Engineer: The target is a xylose isomerase domain TIM barrel protein from Halobacteria.

Target sequence: MTSIGFQLYSLHAVDESLPTVIERVGETGFEGVEFAGLDDADVTSVDAALDQSEVAPAGAHVGLNEIEADAEGISETYRDLGCESVAVPWLDPEHFASREAVTETAGRLADAATLLANYGLDLHYHNHDQEFIELDGGPALEYLLDTTDDVGLQLDLGWAGAAGYEPLSFLETHADRIDLVHLKDYDAAAGETVEVGEGDLDIEATVELVRDLDFEWLVYEAEERPDSYETLDHAADIVTEYW

Starting minibinder: MSLEEAEEKVEEKLENIESLIRYIKKGKGKGSGEPSYDIYRAYQNVFRIIKENPGISDELRERAKAAFEELKSYAEENNVEVYGLEELEEQFSQ

A model of the two together, with the target as the first chain:
Amino acid sequence: MTSIGFQLYSLHAVDESLPTVIERVGETGFEGVEFAGLDDADVTSVDAALDQSEVAPAGAHVGLNEIEADAEGISETYRDLGCESVAVPWLDPEHFASREAVTETAGRLADAATLLANYGLDLHYHNHDQEFIELDGGPALEYLLDTTDDVGLQLDLGWAGAAGYEPLSFLETHADRIDLVHLKDYDAAAGETVEVGEGDLDIEATVELVRDLDFEWLVYEAEERPDSYETLDHAADIVTEYW
Amino acid sequence: MSLEEAEEKVEEKLENIESLIRYIKKGKGKGSGEPSYDIYRAYQNVFRIIKENPGISDELRERAKAAFEELKSYAEENNVEVYGLEELEEQFSQ
């Protein structure tokens, strides 16, 4: 049974504490949050907010360098919050520019996954559009997934669409490597992401497919209005209409 | 797209850029690179819209440049890596 979550990066410029932001998410139809760091909030306060708001931890975005520098500290933080996975949200395009670069990148991600596995955390990689650069035989992202089994995919549908791929076809093809899907919209002609409901993504078909394939999470992310709760209010309307 | 619609889109992107710059200046997002990349992508959209709509106001053009200079100054003072900084600098020089 798939849960619907909200990526807190969507509110990264809201001038309120993380516990307060979590409480506001808990007033919507969202069942969980995905973290984008904890800012200055202590783990105890965040955990209390999750409990009081009945909001589950869907996971967290953590930089690869942060994991390599302190896998134990990262793991203690997010395991204490109840996360079962974290995702590397971005690597610059040079990591995907050739089969050799992708092989090296896969090795780094696999090593990071091994470190985190000692603490009971799974590692995923979250795509943007640079991972879809065409290498011999397909997009670099597919070569990454073929090169190592240690790292899962957190597929961002909006970035896949912005890259010129059919997001739902890509999702279905790689479903066995995915536990968490980002609901993000895109404008194919412009090659950019947009607010959910304002682009080319078939939201009704997305929800149907995600439920049918029984992913653990569908997580809303949009970056258009990060300094107010307008994005959260809009996201709640999308959930009401489609979920 | 009308000129008015183009200016509205540019203003929206600049508000997001300015927000992300504040986010970076608070030390948030360290180690991921994503906020810096998001700024770079938003600027690419701004430059595309301006190129397609030469009538975009000087005020919006100046606002775009001011935000970039703020980011550049912050990055230099704090040894913070900014994705595509040299490319953005070249684009503003044109």

Analyst: All structures and binding outcomes here are predictions, not measurements.

Engineer: The first round gives the binder asparagine in place of Ser19, arginine in place of both Lys28 and Lys30, and aspartate in place of Glu34. What happens?

Analyst: The set is predicted to destabilize the complex. Glu34, on helix 2, hydrogen-bonds to the target's His128. The shorter aspartate loses that bond and sits near the target's like-charged Asp92. The binder also shifts, so blame is hard to assign. The starting design remains our template, the best so far.

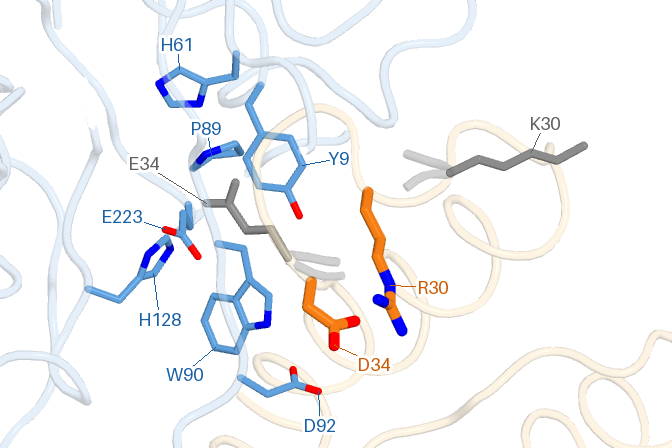
Aspartate in place of Glu34 and arginine in place of Lys30, with old side chains gray, new ones orange and target residues, including Trp90, Asp92 and His128, blue. Throughout, dashed lines are the polar contacts of just the one model drawn; the text counts only contacts that most of the models share.

Engineer: What about glutamate in place of Leu20, phenylalanine in place of Tyr23 and glutamine in place of Tyr83?

Analyst: Together they are computed to be unfavorable. Glu20 trades packing against the target's His12 for a hydrogen bond, and Phe23 loses the target's Tyr9. Loop residue Tyr83 lies against the target's Trp90, Asp92 and Pro93, whereas glutamine only grazes the last two. Lost packing may explain the cost.

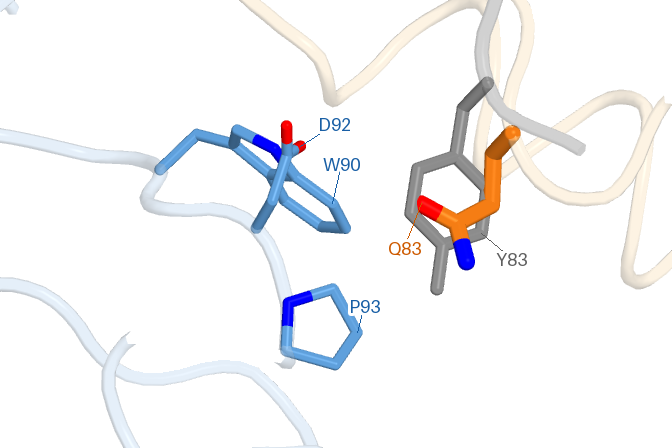
Glutamine in place of Tyr83, with the target's Trp90, Asp92 and Pro93.

Engineer: And arginine in place of Asn45?

Analyst: Predicted affinity is essentially unchanged. On helix 2, a hydrogen bond to the target's Glu192 becomes a salt bridge with added packing. The binder's Lys13 and Arg48 already pair with that glutamate, so another charge may add little. The template stays.

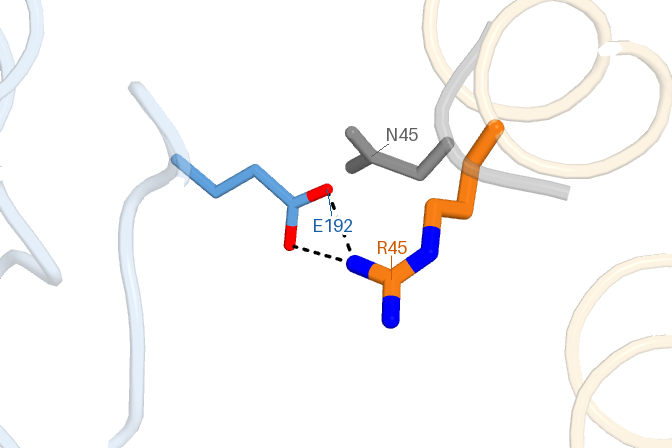
Arginine in place of Asn45, with the target's Glu192.

Engineer: Next come glutamine in place of Glu12, arginine in place of Lys28, phenylalanine in place of Tyr37 and asparagine in place of Asp38.

Analyst: This design is predicted to bind much more weakly. Arg28 keeps the salt bridge to the target's Asp39, and Phe37 still rests on its Trp90. Asn38 hydrogen-bonds to the target's Glu223 instead of Tyr9, easing a charge repulsion. These contacts don't explain so large a drop.

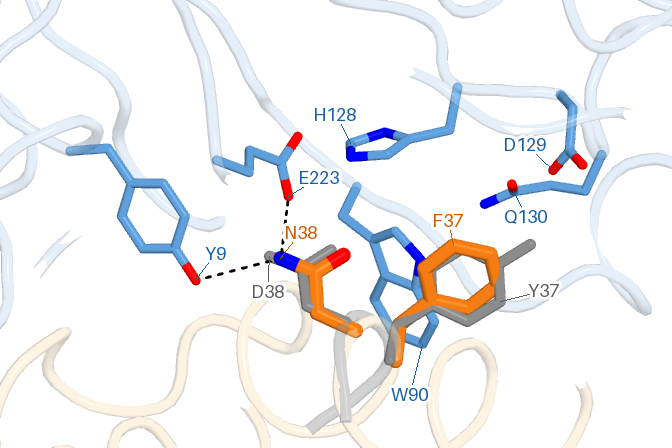
Phenylalanine in place of Tyr37 and asparagine in place of Asp38, near the target's Tyr9, Trp90 and Glu223.

Engineer: How about serine in place of Lys28, tyrosine in place of Gly33, aspartate in place of Glu34 and asparagine in place of Asp38?

Analyst: That binder is far less likely to bind, by the model. The substitutions alter residues that hold the target's Asp39, His128 and Tyr9, but no reliable bound arrangement emerges, so the new contacts are unknown.

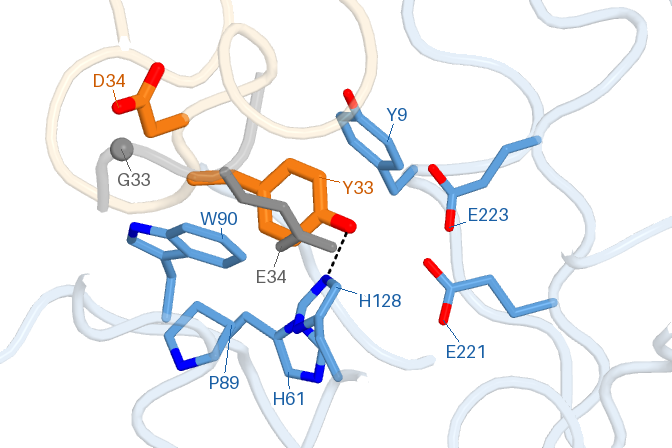
Aspartate in place of Glu34 and tyrosine in place of Gly33, near the target's Trp90 and His128.

Engineer: Suppose we put histidine in place of Lys13, methionine in place of Leu20, threonine in place of Tyr23 and arginine in place of Ser32.

Analyst: That is expected to reduce affinity sharply, and the binder's placement is again uncertain. In the template, the first three tie helix 1 to the target's Glu192, His12 and Tyr9. Changing them together may loosen that helix's hold.

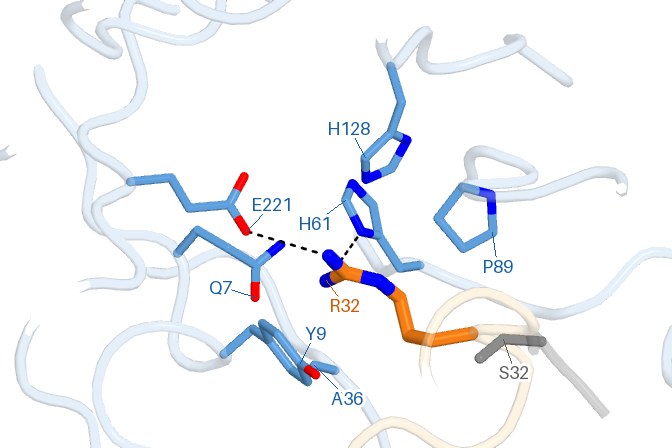
Arginine in place of Ser32, near the target's Tyr9, His61 and Glu221.

Engineer: What does histidine in place of Tyr37 do alone?

Analyst: It is predicted to weaken binding. Both rings pack against the target's Trp90, but the binder's Lys13 loses its salt bridge to Glu192. The smaller ring may seat helix 2 less well, though the link is unclear.

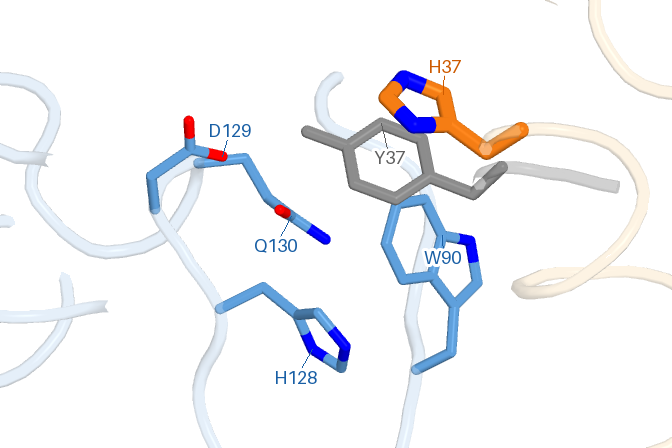
Histidine in place of Tyr37, with the target's Trp90, His128, Asp129 and Gln130.

Engineer: And leucine in place of Arg41?

Analyst: It is computed to be highly unfavorable. From helix 2, arginine forms a salt bridge with the target's Asp129, hydrogen-bonds to the Gly191 backbone and packs against Trp159. Leucine keeps only the packing, suggesting that this site needs a positive charge.

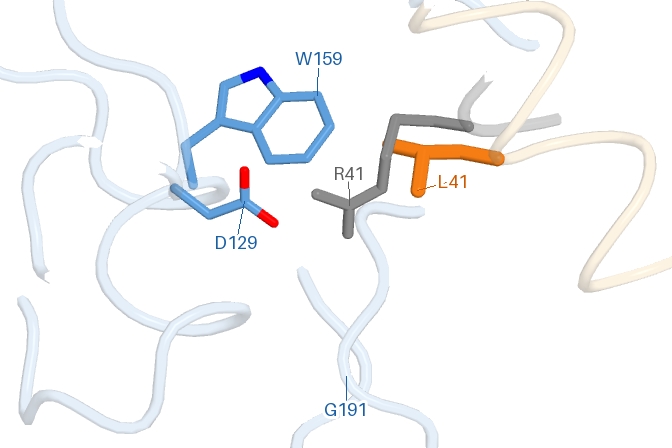
Leucine in place of Arg41, with the target's Asp129, Trp159 and Gly191.

Engineer: This round has asparagine in place of Glu12, proline in place of Glu34 and threonine in place of Pro35.

Analyst: The combination is predicted to destabilize the complex. Thr35 gains a hydrogen bond to the target's Tyr9, but Pro34 keeps only Trp90 and loses His128, which may outweigh it. The binder's Arg41 also slips off Trp159.

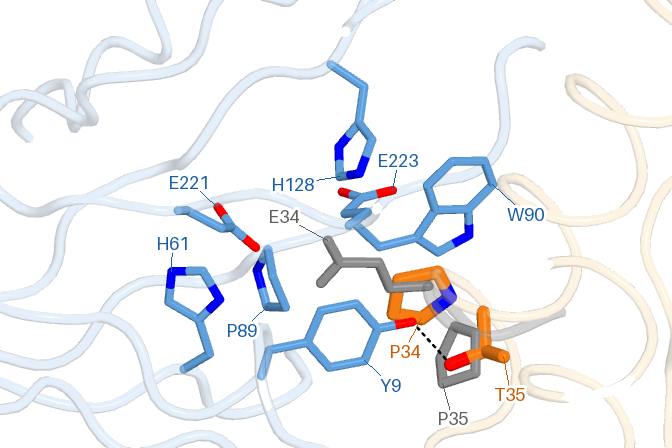
Proline in place of Glu34 and threonine in place of Pro35, near the target's Tyr9, Trp90 and His128.

Engineer: What of alanine in place of Ser19, isoleucine in place of Tyr23, phenylalanine in place of Pro35 and methionine in place of Arg48?

Analyst: By the model, binding becomes much less likely. The binder gives up the ring that meets the target's Tyr9 and His12, and a charge that pairs with Glu192. With no dependable placement, the cause stays open.

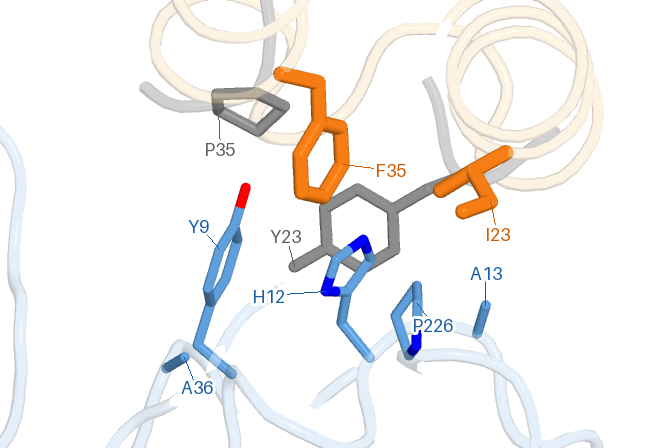
Isoleucine in place of Tyr23 and phenylalanine in place of Pro35, near the target's Tyr9 and His12.

Engineer: And lysine in place of Arg41?

Analyst: This is predicted to bind more tightly, and becomes the template. Lysine keeps the salt bridge to the target's Asp129 while giving up Trp159 and Gly191. The binder's Glu34 gains packing against Pro89, and its Asn45 against Glu192. Perhaps the slimmer side chain lets helix 2 settle while preserving the charge that leucine lacks.

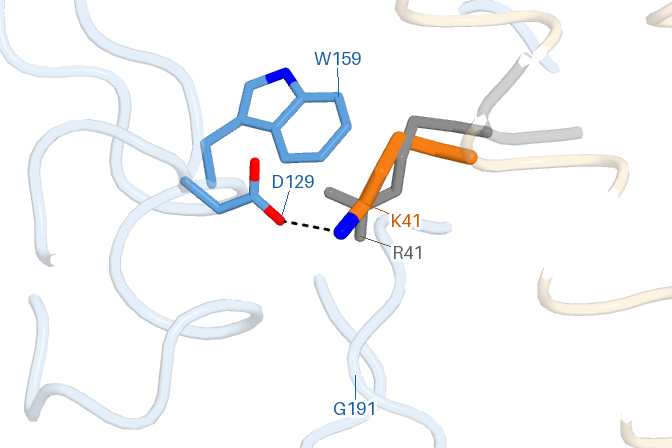
Lysine in place of Arg41, with the target's Asp129, Trp159 and Gly191.

Engineer: On that template, how do tyrosine in place of Lys9, aspartate in place of Asn16 and phenylalanine in place of Glu34 fare?

Analyst: They are expected to reduce affinity greatly. Phe34 loses glutamate's contacts with the target's Pro89, Trp90 and His128. On helix 1, position 9 trades a salt bridge with the target's Glu192 for a hydrogen bond and packing, and Asp16 brings negative charge near its Glu224. Each could contribute.

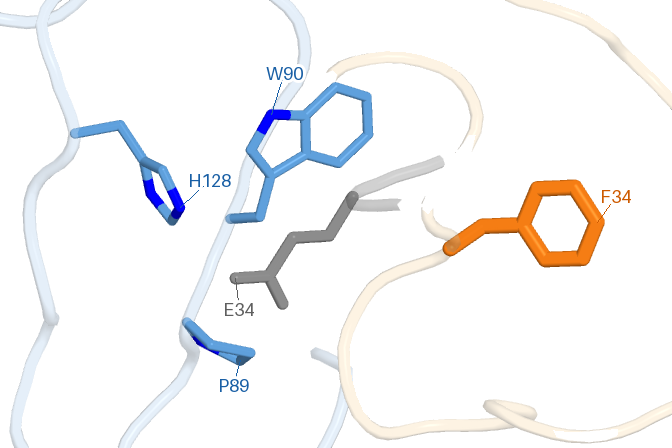
Phenylalanine in place of Glu34, with the target's Pro89, Trp90 and His128.

Engineer: Next are arginine in place of Glu12, asparagine in place of Lys26, tryptophan in place of Gly33 and threonine in place of Tyr37.

Analyst: The set is predicted to destabilize the complex severely. In this template, Tyr37 packs against the target's Trp90, Pro93, His128 and Gln130 and hydrogen-bonds to Asp129 and Gln130. Threonine reaches only Trp90, a loss that Trp33's new packing there probably cannot offset. Arg12 merely exchanges repulsion from the target's Glu224 for repulsion from Arg225.

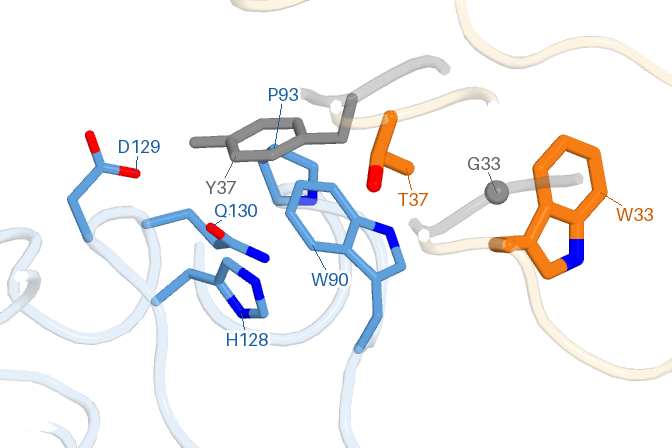
Threonine in place of Tyr37 and tryptophan in place of Gly33, near the target's Trp90, Asp129 and Gln130.

Engineer: What about aspartate in place of Glu34, arginine in place of Lys41 and valine in place of Ile50?

Analyst: Much weaker binding is predicted. Arg41 regains its former contacts, but Asp34 loses the target's Pro89 and His128 and approaches Asp92. The binder's Tyr37 also loses its hydrogen bond to Gln130. Val50 makes no lasting target contact.

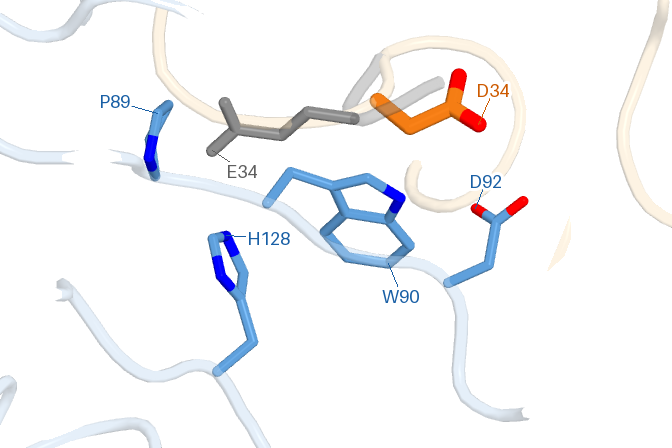
Aspartate in place of Glu34, with the target's Pro89, Trp90, Asp92 and His128.

Engineer: And histidine in place of Asp38, arginine in place of Asn45 and tyrosine in place of Glu81?

Analyst: These are predicted to stabilize the complex, and all enter the template. His38 removes a negative charge beside the target's Glu223 and hydrogen-bonds to Tyr9 and His128. Tyr81, at a loop position previously out of contact, packs against the target's Trp90 and hydrogen-bonds to Asp92. Arg45 pairs with Glu192, but made little difference alone earlier, so the other two are likelier contributors.

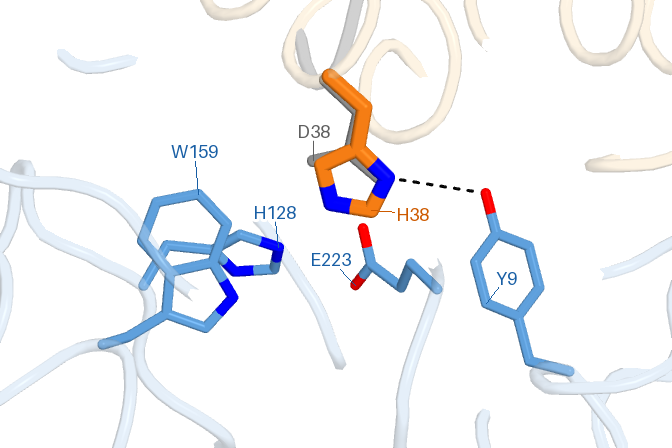
Histidine in place of Asp38, with the target's Tyr9, His128, Trp159 and Glu223.

Engineer: What does aspartate in place of Glu34 do by itself?

Analyst: It is computed to be strongly unfavorable. Again it loses the target's Pro89 and His128 and sits near Asp92, while the binder's Tyr37 comes away from His128 and Gln130. The charge is unchanged, so glutamate's extra methylene appears to supply essential reach.

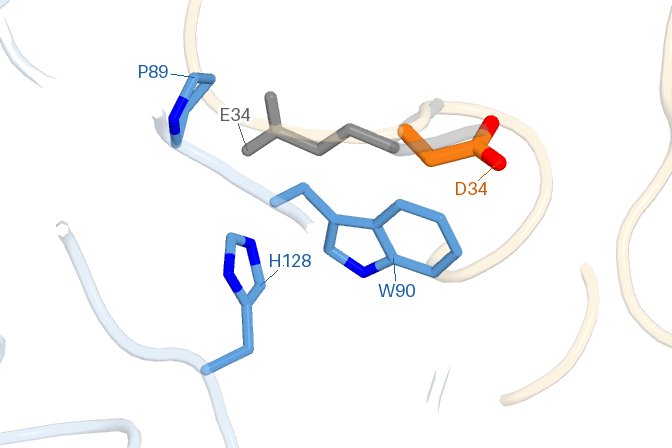
Aspartate in place of Glu34, with the target's Pro89, Trp90 and His128.

Engineer: And asparagine in place of the binder's Ser93?

Analyst: The model sees no real change in affinity. Neither side chain, on helix 4, makes steady contact with the target, and the template stays.

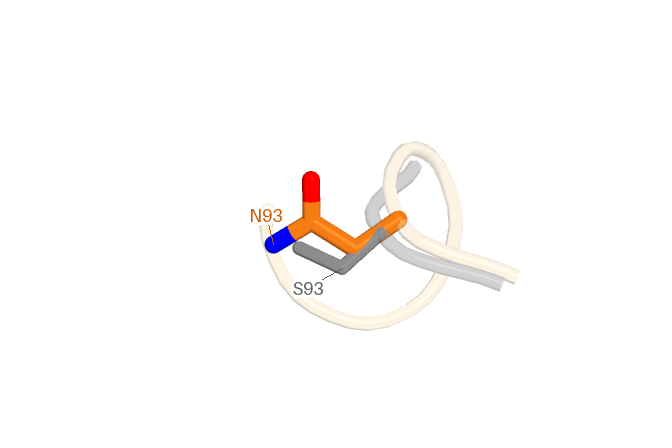
Asparagine in place of Ser93, with no target residue near enough to draw.

Engineer: How about valine in place of Asn16, alanine in place of Ser19, arginine in place of Lys28 and isoleucine in place of Leu88?

Analyst: They are expected to enhance affinity, and all carry forward. Val16 packs against the target's Glu224, which gains a salt bridge from the binder's Lys13. Loop residue Arg28 pairs with the target's Asp40 as well as Asp39. Ala19 only brushes the target, and Ile88 stays clear. Arg28 also appears in earlier unfavorable sets, so it cannot take the credit alone.

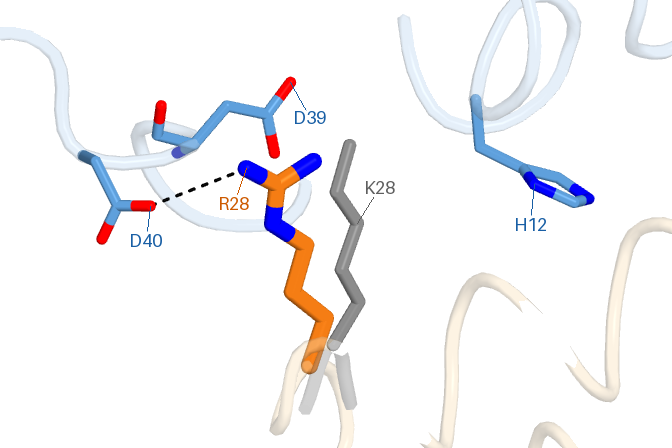
Arginine in place of Lys28, with the target's His12, Asp39 and Asp40.

Engineer: Which design is best overall?

Analyst: That one, which has a confidently modelled interface and is predicted to bind far more tightly than the start.

Final sequence: MSLEEAEEKVEEKLEVIEALIRYIKKGRGKGSGEPSYHIYKAYQRVFRIIKENPGISDELRERAKAAFEELKSYAEENNVYVYGLEEIEEQFSQ

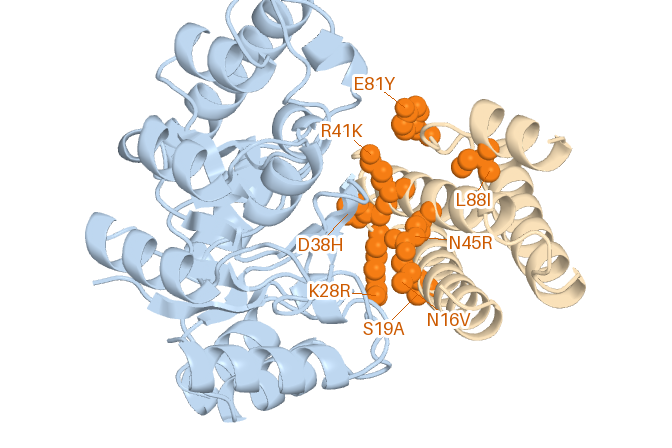
The final complex, with the target pale blue, the binder pale orange and side chains that differ from the start as orange spheres.

Engineer: So what does this target want from a binder?

Analyst: The predictions favor an interface built on helix 2. Single substitutions give the firmest evidence: glutamate at 34 to reach the target's His128, tyrosine at 37 against its Trp90 and Gln130, and lysine at 41 to pair with its Asp129.

Grouped substitutions support histidine at 38 by the target's Tyr9 and His128, tyrosines at 81 and 83 around Trp90, and Val16, Leu20 and Tyr23 packing along helix 1. Positive side chains at 13, 28, 45 and 48 complement the target's Glu224, Asp39, Asp40 and Glu192.

The predictions disfavor shortening Glu34, shrinking Tyr37 or removing the charge at 41 and, less certainly, placing acidic side chains beside the target's Asp92, Glu223 or Glu224.